Ranked variants of a minibinder against acyl carrier protein

The target is acyl carrier protein from Pseudomonadota.

Target sequence: MVLSKEQSGVEARVLSVVTEVLAIEGEPPALESSLIEDLGADSLDRLSLFMALEDEFGDSISEEDAEGLATLRDIVECISGRLGENAVASQS

Starting binder: SRRSQREELKEIFEEVAEEVMREHGVSWEDIDEETAEAVAREIRERLGPRFADFFREEWRRRR

Computed backbone of the complex, before any changes:
Amino acid sequence: MVLSKEQSGVEARVLSVVTEVLAIEGEPPALESSLIEDLGADSLDRLSLFMALEDEFGDSISEEDAEGLATLRDIVECISGRLGENAVASQS
Amino acid sequence: SRRSQREELKEIFEEVAEEVMREHGVSWEDIDEETAEAVAREIRERLGPRFADFFREEWRRRR
């Protein structure tokens, strides 16, 4: 399902941030990967990750949403929804 | 670097969390859920929601 170039770009950027913060080597993790169970992120890793994501994407993840984001797909969908909202407003 | 960032974030958290818990007369070993929520709220005010979430996760992990 390839619906837009922007969503593919968000996915790549999220994977880049996650790989850097969690020091993942080799292949990028699957979107279904759990931050805790599959990627082994501890609480400090999650703190670092969400701060880095806010730096990359701005205010695209609310505090309520962050609590419920368990997988990389959850993160990508949260950010994509927020950015789609902004893209409509700016109409470029 | 990410190592430097992790240590900096940890130092900031520990300093503020210890201060807030001391003000409430609690420690990691004897803090209950009601007080943990109050502490998390004060951490949120001082450092933002990401640090408050971090505190809640640490408290759950240590129980």

All structures and binding effects described here are computed, and none has been measured.

Step 1 puts methionine in place of binder Arg6 and aspartate in place of Glu57. Arg6 forms salt bridges with target Asp42 and Asp45 and leans on Leu44, while Glu57 pairs with target Arg46 and hydrogen bonds to Ser43. The change is predicted to reduce affinity. No reliable bound arrangement emerges, so lost charge pairing is only a plausible cause, and the starting binder remains the running best.

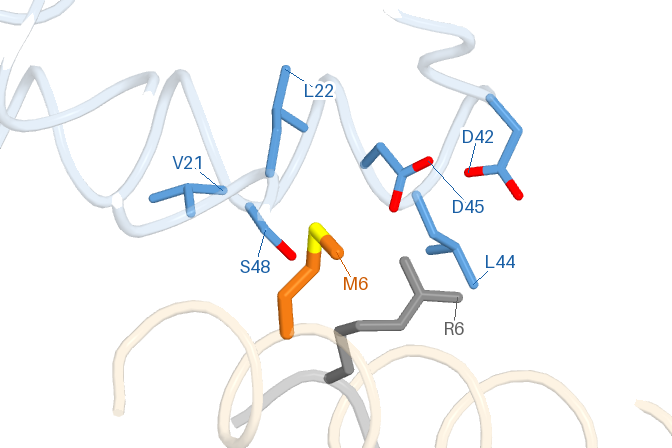
Methionine (orange) in place of binder Arg6 (gray), with target residues including Asp42, Leu44 and Asp45 in blue. Each close-up shows one of several predicted models, with close polar atoms joined by dashes; some don't hold up in repeat predictions, and the text doesn't count them.

Step 2 puts histidine in place of binder Leu9, which rests against target Ser48 and Met51, and tyrosine in place of Arg50, which contacts target Phe50 and Met51, pairs with Glu54 and hydrogen bonds to the Ili61 backbone. Carrying both, the binder forms a stronger predicted interaction and becomes the running best. His9 adds a hydrogen bond to target Ser48, and Tyr50 keeps arginine's partners, trading the salt bridge for packing. Both rings may suit a surface that mixes polar and nonpolar groups, but their contributions are not separated.

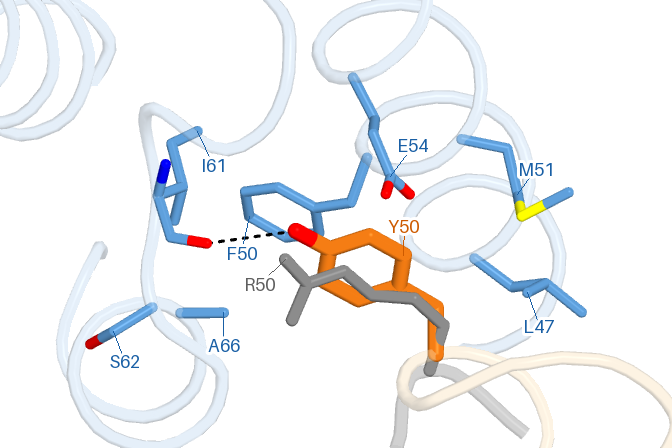
Tyrosine in place of binder Arg50, with target Phe50, Met51, Glu54 and Ile61.

Step 3 tries valine in place of binder Tyr50, the ring lying against target Phe50, Met51 and Glu54. With valine there, the target is engaged far worse in the model. Val50 reaches only target Leu47 and Phe50, and the hydrogen bond to Ile61 is gone. Valine is probably too short to span this patch, and its branching is also unfavorable in a helix.

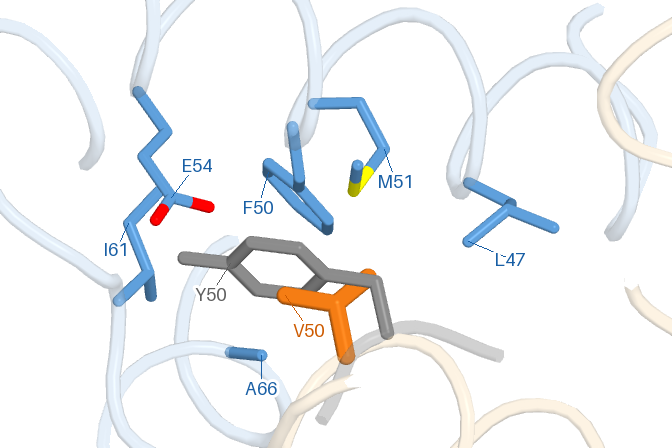
Valine in place of binder Tyr50, with target Leu47, Phe50, Met51 and Glu54.

Step 4 tries isoleucine in place of binder Arg6, the partner of target Asp42 and Asp45. Binding drops, per the model. Ile6 settles against target Val21 and Ser48, and the binder shifts, pulling its Tyr50 away from target Met51 and Ile61. The salt bridges, which a hydrocarbon cannot make, likely help hold the whole binder in position.

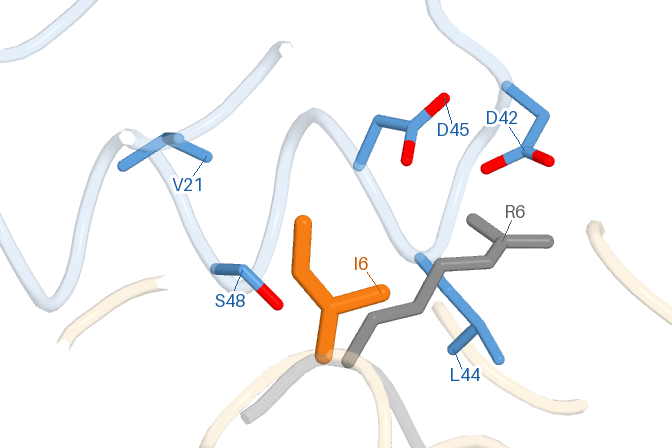
Isoleucine in place of binder Arg6, with target Val21, Asp42, Asp45 and Ser48.

Step 5 puts glutamine in place of binder Lys10, which lies on target Leu44, and leucine in place of Tyr50, which spans target Phe50, Met51, Glu54 and Ile61. The modelled association seems to deteriorate. The binder moves, leaving Gln10 just grazing target Leu44 and Leu50 touching only target Leu47. Reduced packing may be responsible, though neither mutation can be singled out.

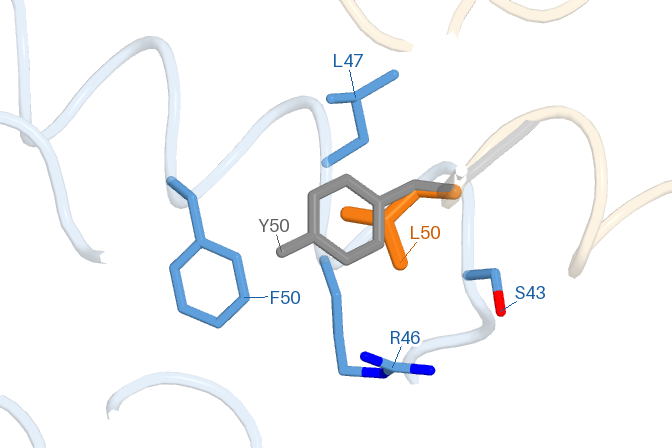
Leucine in place of binder Tyr50, with the old binder laid onto the new pose beside target Ser43, Arg46, Leu47 and Phe50.

Step 6 has glutamine in place of that same Tyr50 and tyrosine in place of binder Glu57, the partner of target Ser43 and Arg46. The computed verdict is detrimental. Gln50 still contacts target Phe50 and Met51 and hydrogen bonds to Glu54, but misses Ile61, while Tyr57 merely rests on target Ser43. Binder Asp53 and Glu58 pick up target Arg46 and Ser43, apparently without making up the loss.

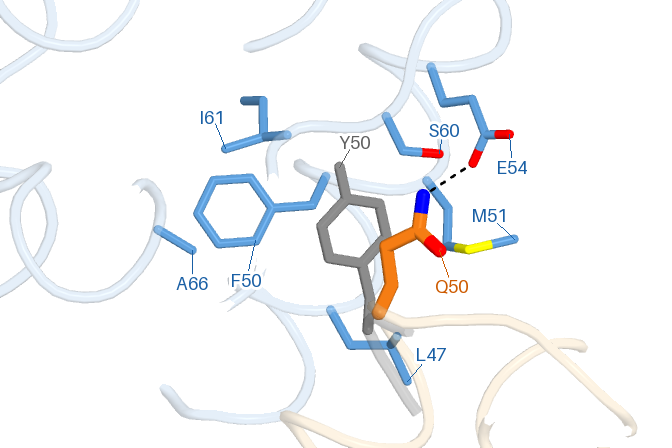
Glutamine in place of binder Tyr50, with target Phe50, Met51, Glu54 and Ile61.

Step 7 puts threonine in place of binder His9, which hydrogen bonds to target Ser48 and touches Met51. This is predicted to be an affinity-reducing mutation. Thr9 contacts target Leu44 and Leu47 instead, suggesting that it lacks the reach to use its hydroxyl where histidine makes its bond.

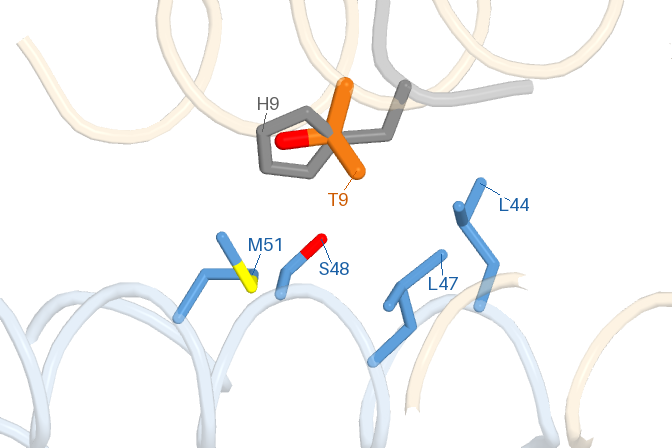
Threonine in place of binder His9, with target Leu44, Leu47, Ser48 and Met51.

Step 8 puts isoleucine in place of binder Phe54, which covers target Ser43, Leu44 and Leu47, and leucine in place of Glu57, which holds target Ser43 and Arg46. The predicted interaction is far weaker than that of the running best. The binder cannot be placed with confidence, so there are no new contacts to interpret. Losing a broad ring and a nearby salt bridge together may leave the third helix poorly anchored.

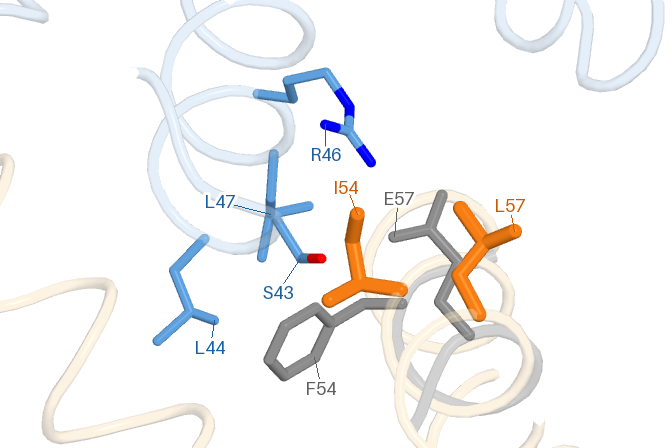
Isoleucine and leucine in place of binder Phe54 and Glu57, with target Ser43, Leu44, Arg46 and Leu47.

Step 9 puts phenylalanine in place of both Arg2 and Asp53 of the binder. Arg2 runs along target Glu20 through Ala23 and hydrogen bonds to the Val21 backbone, while Asp53 sits near the like charges of target Glu63 and Glu67. The target is engaged worse in the model. Phe2 keeps only packing against target Glu20 and Val21, and Phe53 lies on the two glutamates. The cost could come from the lost hydrogen bond or the bulk at position 53.

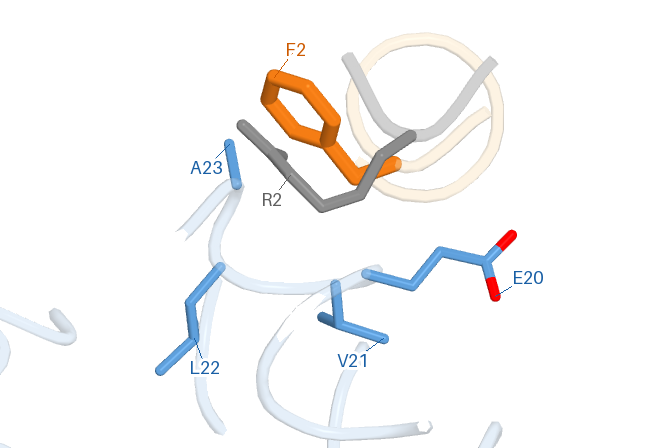
Phenylalanine in place of binder Arg2, with target Glu20, Val21, Leu22 and Ala23.

Step 10 tries methionine in place of binder Phe51, which sits against target Leu47 and Met51. Predicted binding drops. The new side chain touches the same residues, so the contacts do not explain the result. A rigid ring may simply fill the space better than a flexible chain.

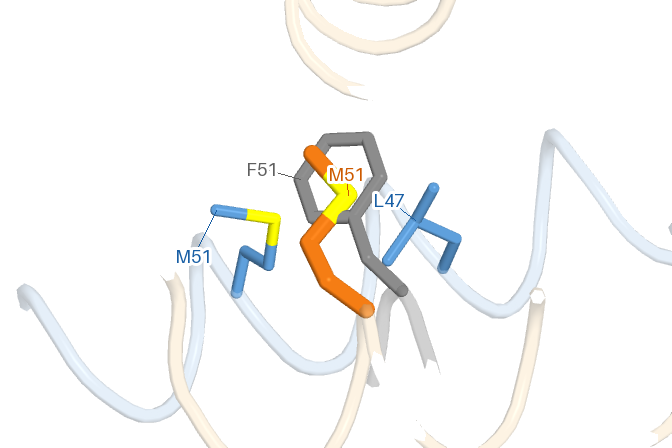
Methionine in place of binder Phe51, with target Leu47 and Met51.

Step 11 puts isoleucine in place of binder Arg56, which pairs with target Glu63, and arginine in place of Glu57, which pairs with target Arg46. The computed association seems to weaken. Ile56 finds no lasting contact, and Arg57, although it hydrogen bonds to the backbone of target Glu67, brings a positive charge up against Arg46. Poorer charge matching is the likely cause, even with binder Asp53 now bridging to that target arginine.

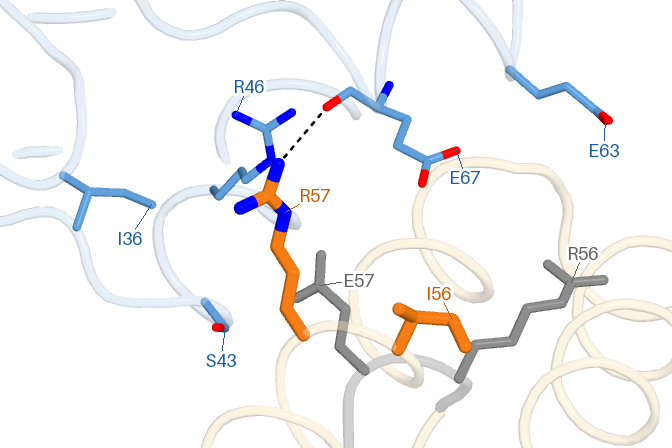
Isoleucine and arginine in place of binder Arg56 and Glu57, with target Arg46, Glu63 and Glu67.

Step 12 puts phenylalanine in place of binder Arg44, another partner of target Glu63, and valine in place of Asp53, the neighbor of target Glu63 and Glu67. The predicted verdict is beneficial, and this variant becomes the running best. Phe44 rests on target Glu63, and Val53 on both glutamates. Relief of charge repulsion plausibly outweighs the lost salt bridge, though this step alone cannot divide the credit.

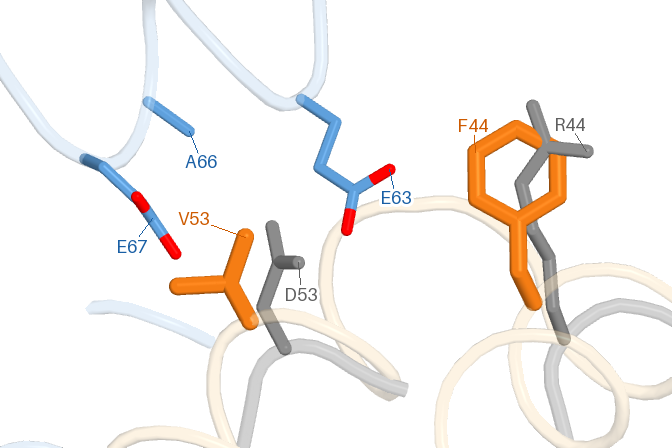
Phenylalanine and valine in place of binder Arg44 and Asp53, with target Glu63, Ala66 and Glu67.

Step 13 puts leucine in place of binder His9, which contacts target Ser48 and Met51, and aspartate in place of Val53, which lies on target Glu63 and Glu67. The change is predicted to be roughly affinity-neutral, and it is not carried forward. The binder repositions, with Leu9 on target Leu47 and Ser48 and Asp53 only brushing target Ser43. Moving the aspartate away from the glutamates may spare it the earlier repulsion.

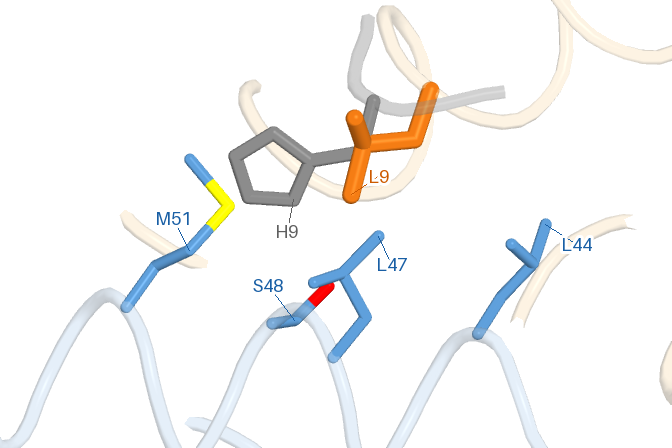
Leucine in place of binder His9, with target Leu44, Leu47, Ser48 and Met51.

Step 14 puts tyrosine in place of binder Arg2, now against target Val21 and Ala23, and valine in place of Lys10, against target Leu44. Carrying these, the binder forms a far weaker predicted interaction than the running best. No dependable complex is obtained. Removing positive charges facing an acidic target could matter, as could valine's poor fit to a helix, but there are no contacts to confirm either.

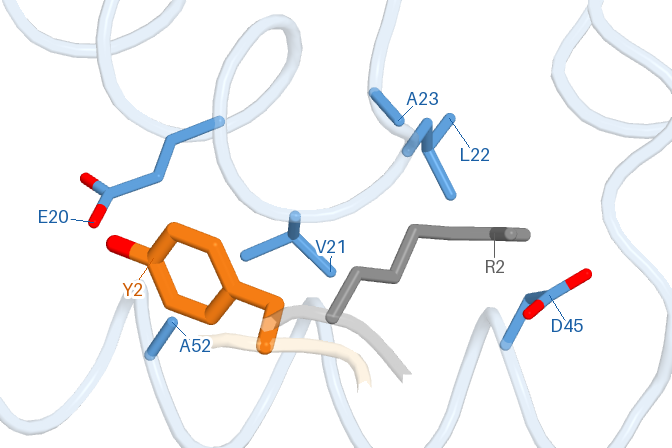
Tyrosine in place of binder Arg2, with the variant laid onto the earlier design's pose beside target Glu20, Val21 and Ala23.

Step 15 repeats glutamine in place of Lys10 and leucine in place of Tyr50, now in the binder carrying Phe44 and Val53. Lys10 touches target Leu44, and Tyr50 covers target Phe50, Met51, Glu54, Ile61 and Ala66. In the model, the target is engaged about as well as by the running best, which stays unchanged. Gln10 keeps its contact and Leu50 retains most of tyrosine's packing, which may be why the pair costs less than in step 5, where the binder moves.

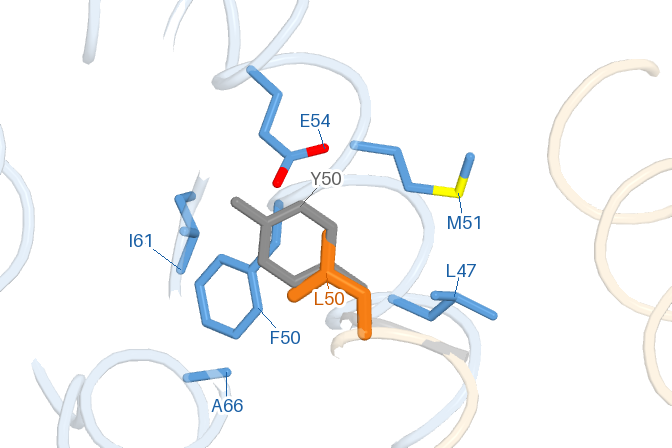
Leucine in place of binder Tyr50, with target Phe50, Met51, Glu54 and Ile61.

Step 16 tries arginine back in place of binder Phe44, which rests on target Glu63. Binding rises, per the model, giving a new running best. Arg44 regains its salt bridge to that glutamate, and binder Arg56 gains one to target Glu67, so this acidic patch appears to prefer a positive partner. The design now differs from that of step 2 only by Val53, which points to valine as the useful half of step 12.

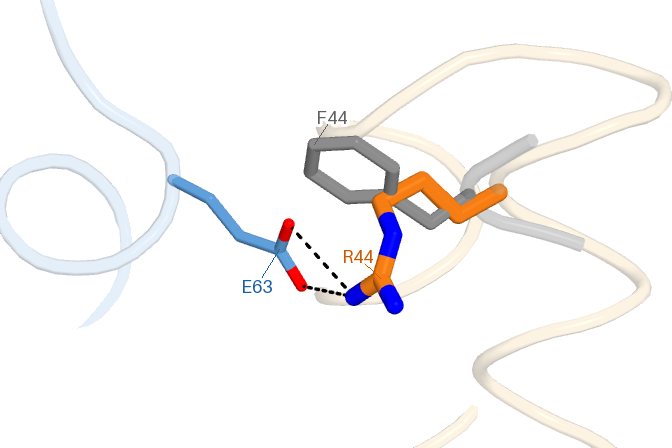
Arginine in place of binder Phe44, with target Glu63.

Step 17 puts tyrosine in place of binder Arg6, paired with target Asp42 and Asp45, and glutamine in place of Glu57, bonded to target Ser43 and Arg46. The modelled association seems to deteriorate sharply. Tyr6 keeps arginine's neighbors and hydrogen bonds to target Asp42, and Gln57 hydrogen bonds to target Arg46. Neutral hydrogen bonds are apparently a poor substitute for these salt bridges, at least when both sites change together.

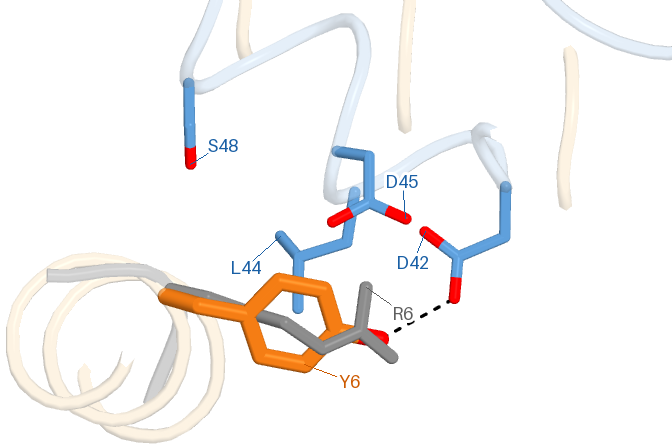
Tyrosine in place of binder Arg6, with target Asp42, Leu44 and Asp45.

Step 18 puts threonine in place of binder Pro49, which touches target Glu63, and tyrosine in place of Arg56, which bridges target Glu63 and Glu67. The computed verdict is strongly detrimental. Thr49 keeps proline's contact, but Tyr56 has no stable partner, and binder Tyr50 loses target Ala66. The missing salt bridges are a likely cause, though replacing proline could also alter the start of the third helix.

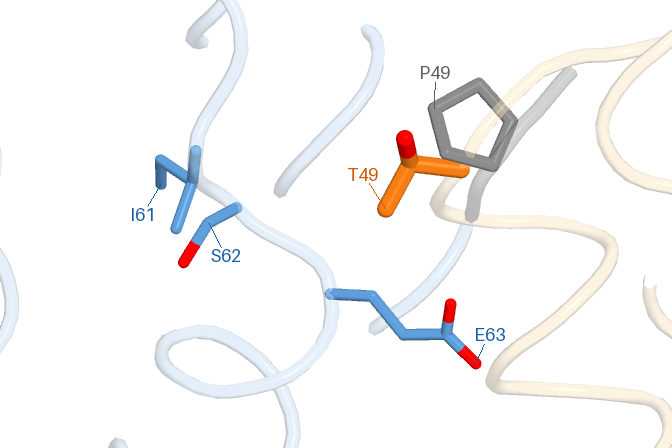
Threonine in place of binder Pro49, with target Ile61, Ser62 and Glu63.

The best design overall comes from step 16 and is predicted to bind far better than the start. It carries histidine in place of Leu9, tyrosine in place of Arg50 and valine in place of Asp53.

Final binder: SRRSQREEHKEIFEEVAEEVMREHGVSWEDIDEETAEAVAREIRERLGPYFAVFFREEWRRRR

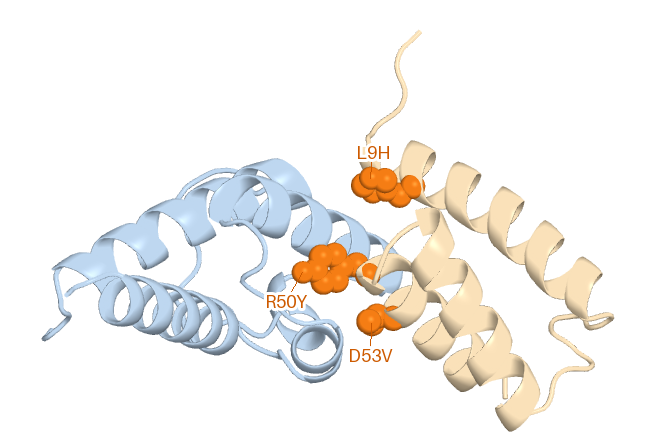
The whole final complex, with the target pale blue, the binder pale orange and the side chains that differ from the start as orange spheres.

The predictions favor large side chains over the target's nonpolar stretch of Leu44, Leu47, Phe50 and Met51. Binder Tyr50, Phe51 and Phe54 supply the aromatic packing, with His9 and Lys10 alongside. His9 and Tyr50 also hydrogen bond to target Ser48 and the Ile61 backbone, although leucine is tolerated at either position in some combinations.

Around that core, the predictions favor matched charges: binder Arg6 for target Asp42 and Asp45, binder Glu57 for target Arg46, and binder Arg44, Arg56 and the untested Arg60 for the Glu63 and Glu67 patch of the target. Binder position 53, beside those glutamates, does better with neutral valine than with aspartate.

They argue against short, branched residues at binder positions 6, 9 and 50, methionine at 51, and trading salt bridges for neutral or like-charged contacts. The case for keeping binder Arg2, Lys10, Pro49, Phe54, Arg56 and Glu57 is less certain, because each is changed only alongside another mutation.